# Editing a minibinder against an Emmerichvirinae phage protein

The target was a phage protein from Emmerichvirinae.

Target sequence: MKIKYVNYNYIPVDFHGICLIVPYKFKDGWVAMNDGGTVFAFINRPHSSLGYWLDDKPGFDTETIATVETDIPWCDTIVRVMK

Starting binder sequence: SLRREVRRTFAKIRDAAVIEFLRQKKEIYRAGGKGAEEQLEQLTRDFEQEMIEIVATEREVLKLL

The predicted pose of the binder on its target:
Amino acid sequence: MKIKYVNYNYIPVDFHGICLIVPYKFKDGWVAMNDGGTVFAFINRPHSSLGYWLDDKPGFDTETIATVETDIPWCDTIVRVMK
Amino acid sequence: SLRREVRRTFAKIRDAAVIEFLRQKKEIYRAGGKGAEEQLEQLTRDFEQEMIEIVATEREVLKLL
Repeated sequence: MKIKYVNYNYIPVDFHGICLIVPYKFKDGWVAMNDGGTVFAFINRPHSSLGYWLDDKPGFDTETIATVETDIPWCDTIVRVMK
Repeated sequence: SLRREVRRTFAKIRDAAVIEFLRQKKEIYRAGGKGAEEQLEQLTRDFEQEMIEIVATEREVLKLL
């Protein structure tokens, strides 16, 4: 009998040089920062307006990941969780 | 600086509004039922108006500095 411990349910993401830990459910999703420095993860590719990113399609899921301070323009921050 | 703190505060207010909007939208989807589409449309219009008002309020506060 072979016993394997359950994998951790988080993925490290290189967010513009900052390592963020993202829940595994977002593995095929996206991470982006709003203009206030709050970073969210999204299941679907979010759209942007008025300084924030939003995924509000049916079945959406999103989660707050971190707050960061950076000079990167918020609108240029979107990255995929897994390349 | 006070200007930076004001901008940071309002950014957190916008983020909270987005989170609450999504929470309420999920609740309408979960509950379903008659009138859900109208409820979702009204919720979205209210959210868009709230975001506009937050931006306007921030601008007015920054003018006082």

All structures and outcomes here were predicted by computer, and none was tested in the laboratory.

## Helix 1 opposite target N34 to F40, and nearby contacts

Round 1 tried D15->Y + M51->W, and computed binding went down sharply. Binder D15, on helix 1, had hydrogen-bonded to target N34 and T38 and rested against F40, while binder M51, on helix 2, had touched target Y52. The variant could not be placed reliably. Lost hydrogen bonds or the bulk of either ring could have been responsible.

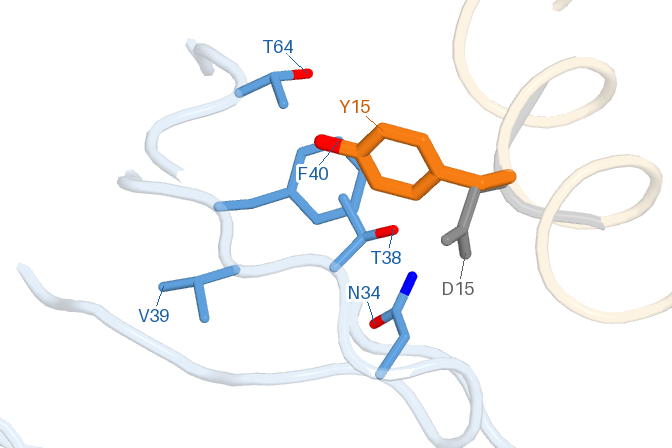
D15->Y laid onto the earlier pose, with the old side chain in gray, the new one in orange, and target N34, T38, V39, F40 and T64 in blue. The close-ups each come from a single predicted structure, whose polar contacts are dashed; some don't hold up in repeat predictions, and the text doesn't count them.

With D15->K + K25->H in round 2, computed binding fell far below that of the starting design. Binder K25 had made a salt bridge and a backbone hydrogen bond with target D56 and lain against F60. Histidine, shorter and mostly neutral, was probably a poor substitute, and the other edit reversed the charge at position 15. No dependable pose emerged, and the two effects could not be separated.

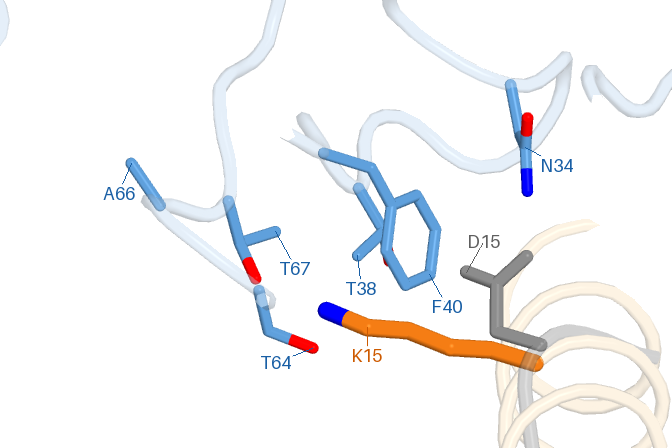
D15->K overlaid on the earlier pose, near target N34, T38, F40 and T64.

Round 3 made D15->W alone, and computed binding went down. Tryptophan cannot accept hydrogen bonds as a carboxylate does, which suggested that the polar contacts with target N34 and T38 mattered. Where this variant sat remained uncertain.

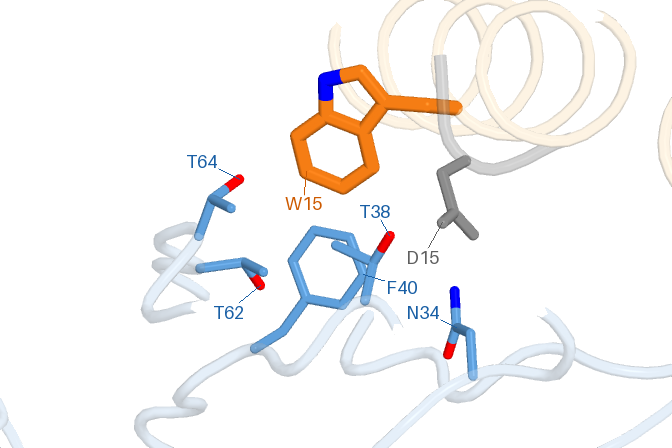
D15->W beside target N34, T38, F40, T62 and T64.

In round 4, R14->F lowered computed binding. The edit removed the salt bridge between binder R14 and target D35, and the modelled complex was too uncertain to show whether the ring found any contact in exchange.

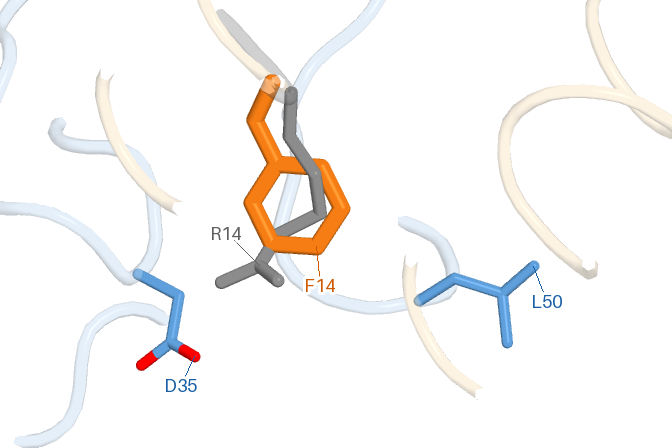
R14->F with target D35 and L50.

Round 5 tried R14->Q, and computed binding again went down. Glutamine is polar but has no charge to pair with target D35, and the binder's placement was once more unreliable. Both replacements had apparently given up the salt bridge without enough in return. The starting sequence remained the working design.

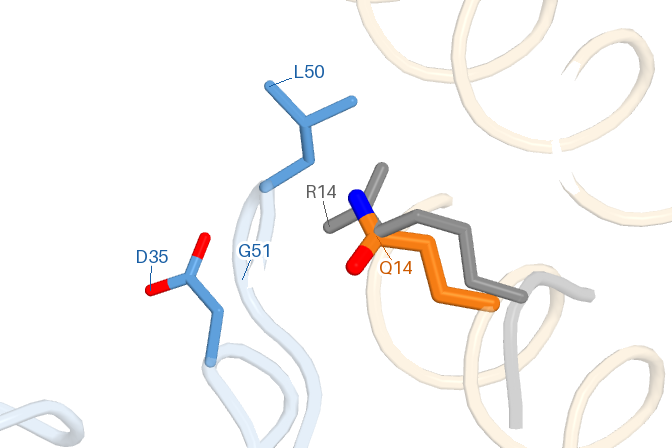
R14->Q with target D35, L50 and G51.

## Helix 2 and target Y52 to D56

Round 6 combined E38->A + E48->K, and computed binding went up by a wide margin. Neither of these helix 2 glutamates had kept up a contact with the target. Binder A38 made none either, but K48 lay against target L54 and formed a salt bridge with D56. Turning a negative charge positive near an aspartate was a plausible cause, although neither edit was tested alone.

Helix 1 also adjusted. Binder D15 traded its hydrogen bond to target N34 for one to the T38 backbone. Binder V18 and L22 both reached target F40, with L22 leaving target L54 and F60. Both edits entered the working design.

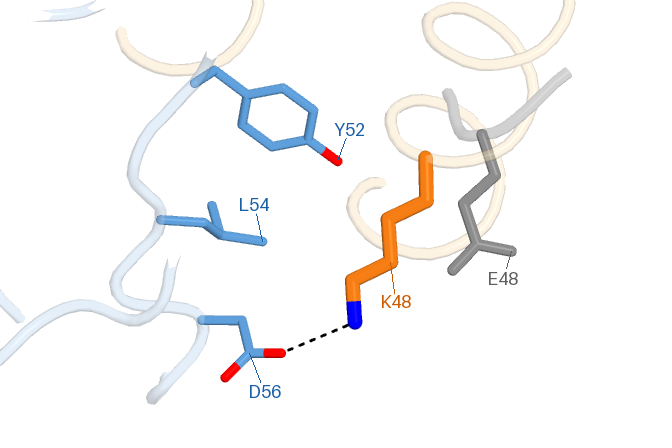
E48->K with target Y52, L54 and D56.

After D15->T + F47->V in round 7, computed binding went down. Binder T15 still touched target T38 but no longer hydrogen-bonded to its side chain or backbone. Binder F47 had leaned on target Y52, whereas the smaller valine only grazed L54. Either loss could explain the decline, and new contacts elsewhere, such as binder Y29 against target P58, did not make up for it.

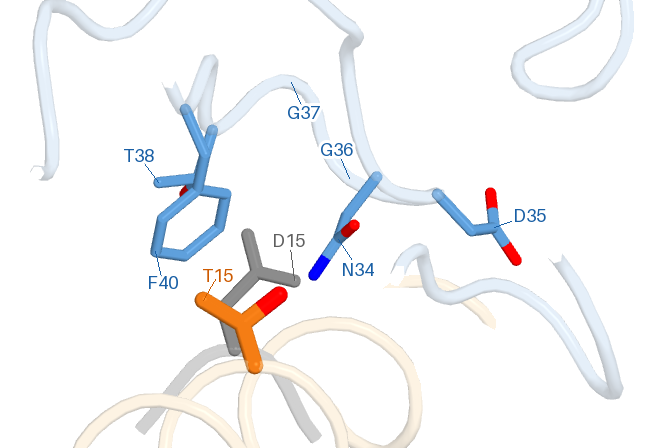
D15->T beside target N34 through T38, and F40.

## Helix 1 across target N34, F40 and F60

Round 8 made the single edit V18->T, and computed binding rose. Binder V18 had sat against target F40 and Y52. Threonine, similar in shape but with a hydroxyl in place of a methyl, kept the F40 contact, let go of Y52 and hydrogen-bonded to target N34. It probably helped by giving a partner to the amide that binder D15 had left. The working design took on T18.

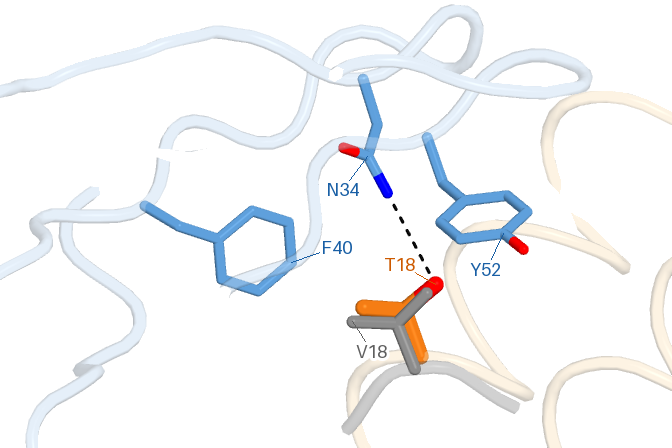
V18->T among target N34, F40 and Y52.

R14->L + K25->R followed in round 9, and computed binding went up. Binder L14 gave up the salt bridge to target D35 and settled against N34, G51 and Y52. Binder K25 had by then touched only target F60. Arginine, with its longer reach and extra hydrogen-bond donors, kept that contact and bonded to target T62 and the D55 backbone. Elsewhere, binder L40 met target F60, binder K48 came off target L54, and binder D15 no longer lay close to the like charge of target D35.

Both edits were carried forward, with their separate shares unknown. The salt bridge at position 14 was evidently dispensable in this setting, perhaps because other contacts now compensated.

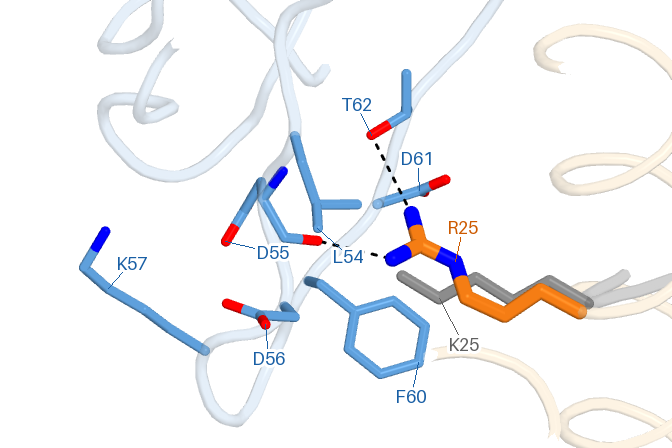
K25->R with target L54 through K57 and F60 through T62.

Round 10 tried R25->L, which sent computed binding down steeply. A leucine side chain could make none of the arginine's hydrogen bonds to target D55 and T62, and the variant had no trustworthy pose. Hydrophobic character alone seemed insufficient here, despite the nearby ring of target F60.

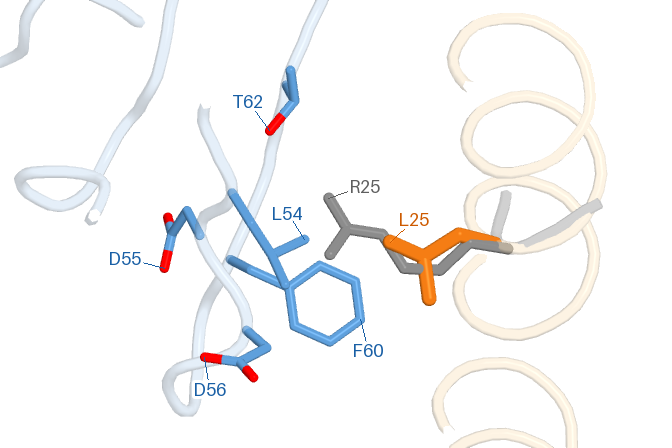
R25->L laid onto the earlier pose, with target L54, D55, D56, F60 and T62.

## The target's D35–G36 loop and F40–T62 surface

In round 11, K12->D + L22->H brought computed binding down. Binder K12 had lain against target G36 and hydrogen-bonded to its backbone, while the short aspartate hardly reached it. Binder H22 retained the leucine's contacts with target F40 and T62, and binder K26 gained a hydrogen bond to the T62 backbone. The weaker hold on the loop was the more visible loss, but the more polar histidine may also have cost something.

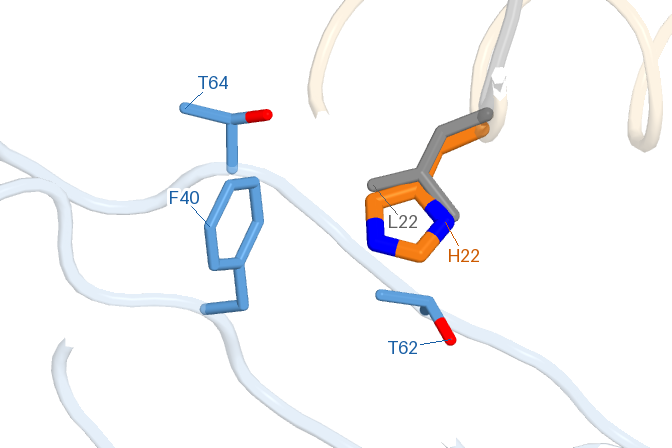
L22->H with target F40, T62 and T64.

A11->M was the only edit in round 12, and computed binding dropped a long way. Binder A11 had rested on target D35, and methionine touched G36 as well. However, binder K12 lost its hydrogen bond to the G36 backbone, and binder L14 lost contact with target N34 and Y52. The larger side chain probably acted as a wedge, holding its neighbours off the target.

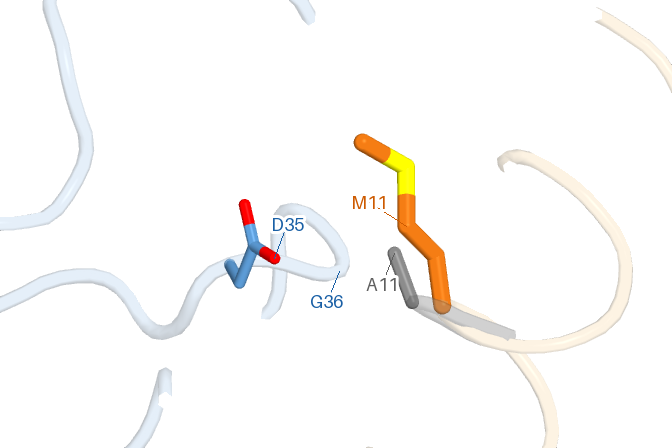
A11->M beside target D35 and G36.

Round 13 paired L22->N + V55->T and left computed binding essentially unchanged. Binder N22 touched target T62 but not F40, and binder T55 only brushed target L50, where valine had packed. Binder K26 gained a hydrogen bond to the target T62 backbone, while binder R25 lost its bond to T62 and binder L40 left target F60. These changes may have been minor or may have offset each other. The edits were not kept.

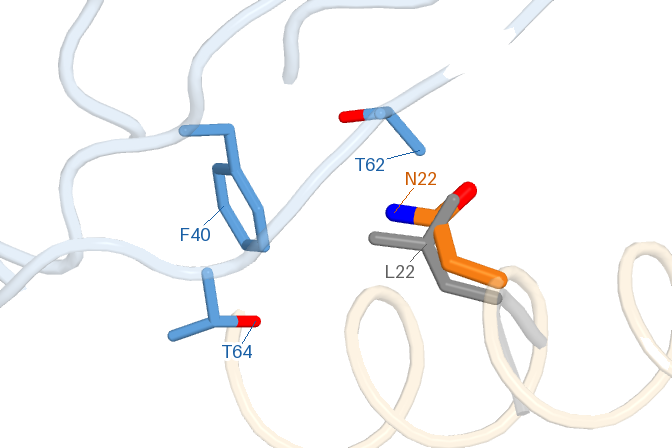
L22->N with target F40, T62 and T64.

## Target L50 to L54 and G36 to F40

With L14->I + M51->F in round 14, computed binding went down sharply. Binder I14 held on to target Y52 but not N34 or G51, and binder F51 spread across target L50, Y52 and L54. The binder shifted, so that its R7 hydrogen-bonded to target G51 and Y52 while its K12 and D15 lost their bonds to the G36 backbone. Either isoleucine's branch near the backbone or the new ring could have caused the move, which seemingly cost more at G36 than it gained around Y52.

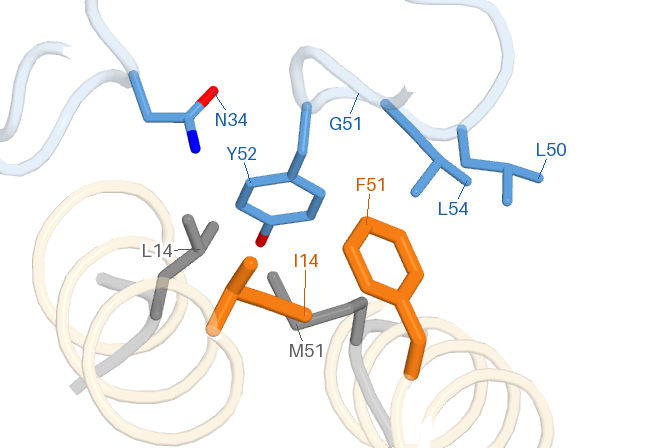
L14->I + M51->F with target N34, L50, G51, Y52 and L54.

Round 15 tested D15->P + K26->R, and computed binding fell heavily. In the working design, binder D15 hydrogen-bonded to the backbone of target G36, G37 and T38 and to the T38 side chain, whereas binder K26 only skimmed target T62. Proline removes those bonds and tends to disrupt a helix, making it the likelier cause. The edits were not separated, however, and the variant's position could not be established.

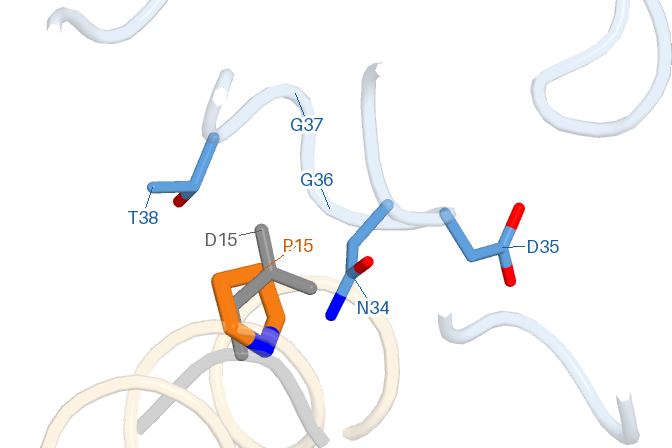
D15->P overlaid on the earlier pose, with target N34 through T38.

I19->V, in round 16, left computed binding about level. The binder's valine lay against target F40 just as isoleucine had, so the extra carbon apparently added little. The working design kept I19.

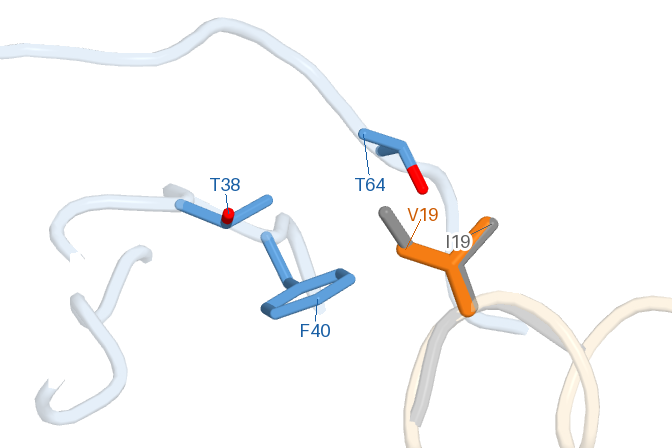
I19->V with target T38, F40 and T64.

## Helix 1 between target G51 and T64

Round 17 introduced A11->V + L22->I, and computed binding went far down. The binder moved on the target, with its V11 touching target D35 and G51 and its I22 reaching target E63 and T64 as well as F40 and T62. Binder K12 lost its hydrogen bond to target G36, binder L14 left target N34 and G51, and binder R25 came near the like charge of the target's K25. The resemblance to round 12 pointed to crowding at position 11, though I22 may have contributed.

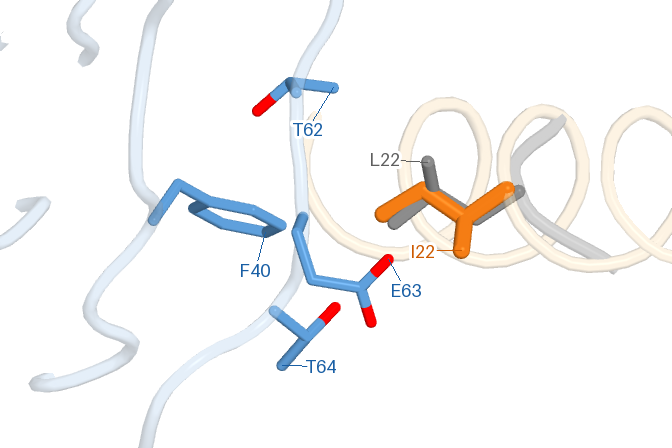
L22->I with the old binder laid onto the new pose, beside target F40, T62, E63 and T64.

In round 18, L14->F + K26->S produced a large drop in computed binding. Binder L14 had fitted against target N34, G51 and Y52, where a rigid ring may have been too big, and binder K26 had had little contact to lose. Without a credible pose or separate tests in this design, that explanation stayed tentative.

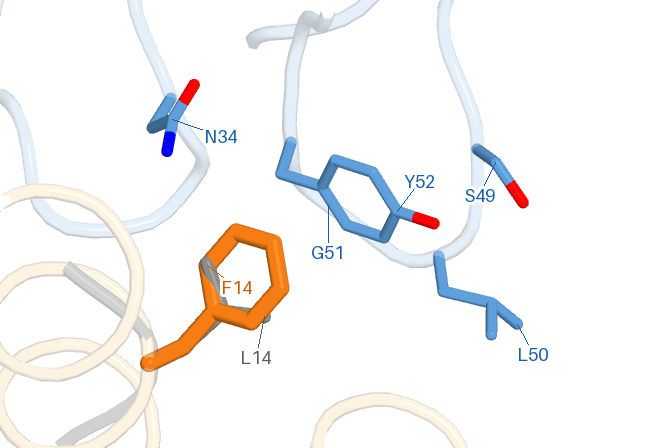
L14->F laid onto the earlier pose, with target N34 and S49 through Y52.

## The whole interface

The best design overall was the working design from round 9, carrying R14->L + V18->T + K25->R + E38->A + E48->K. Its computed binding was far above that of the start, and its interface was predicted with confidence.

Final binder sequence: SLRREVRRTFAKILDAATIEFLRQRKEIYRAGGKGAEAQLEQLTRDFKQEMIEIVATEREVLKLL

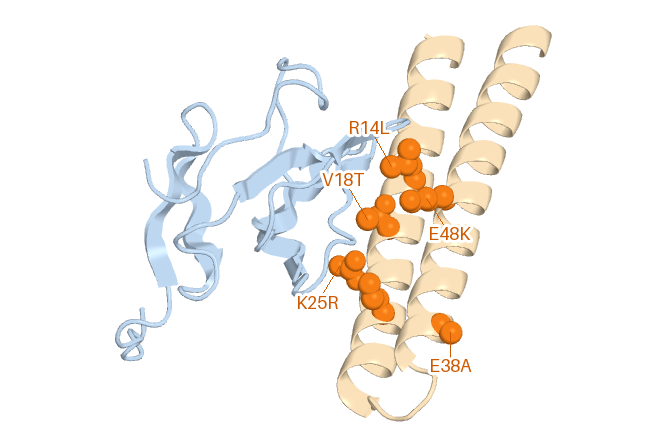
The whole final complex, with the target in pale blue, the binder in pale orange, and side chains that differ from the start as orange spheres.

The predictions favored a binder whose first helix lay close against the target's N34–T38 stretch. That meant an aspartate at binder position 15 to hydrogen-bond with the target backbone and T38, a small alanine at 11, a lysine at 12 reaching target G36, and a threonine at 18 serving both target N34 and F40. They also favored leucine at 14 against target G51 and Y52, arginine at 25 among target D55, F60 and T62, and lysine at 48 opposite target D56, although each of these arrived with another edit.

Hydrophobic side chains completed the modelled interface: binder I19 and L22 on target F40, binder F47 and M51 on target Y52, binder F21 on target L54, and binder Y29 and L40 on target F60. There was some latitude, since valine was tolerated at 19, as were asparagine at 22 and threonine at 55 together.

The predictions argued against replacing binder D15, enlarging A11 or putting leucine at 25. Isoleucine and phenylalanine at 14 also appeared only in variants with lower computed binding. Extra contacts elsewhere did not rescue any variant that loosened its hold on the target's G36 loop.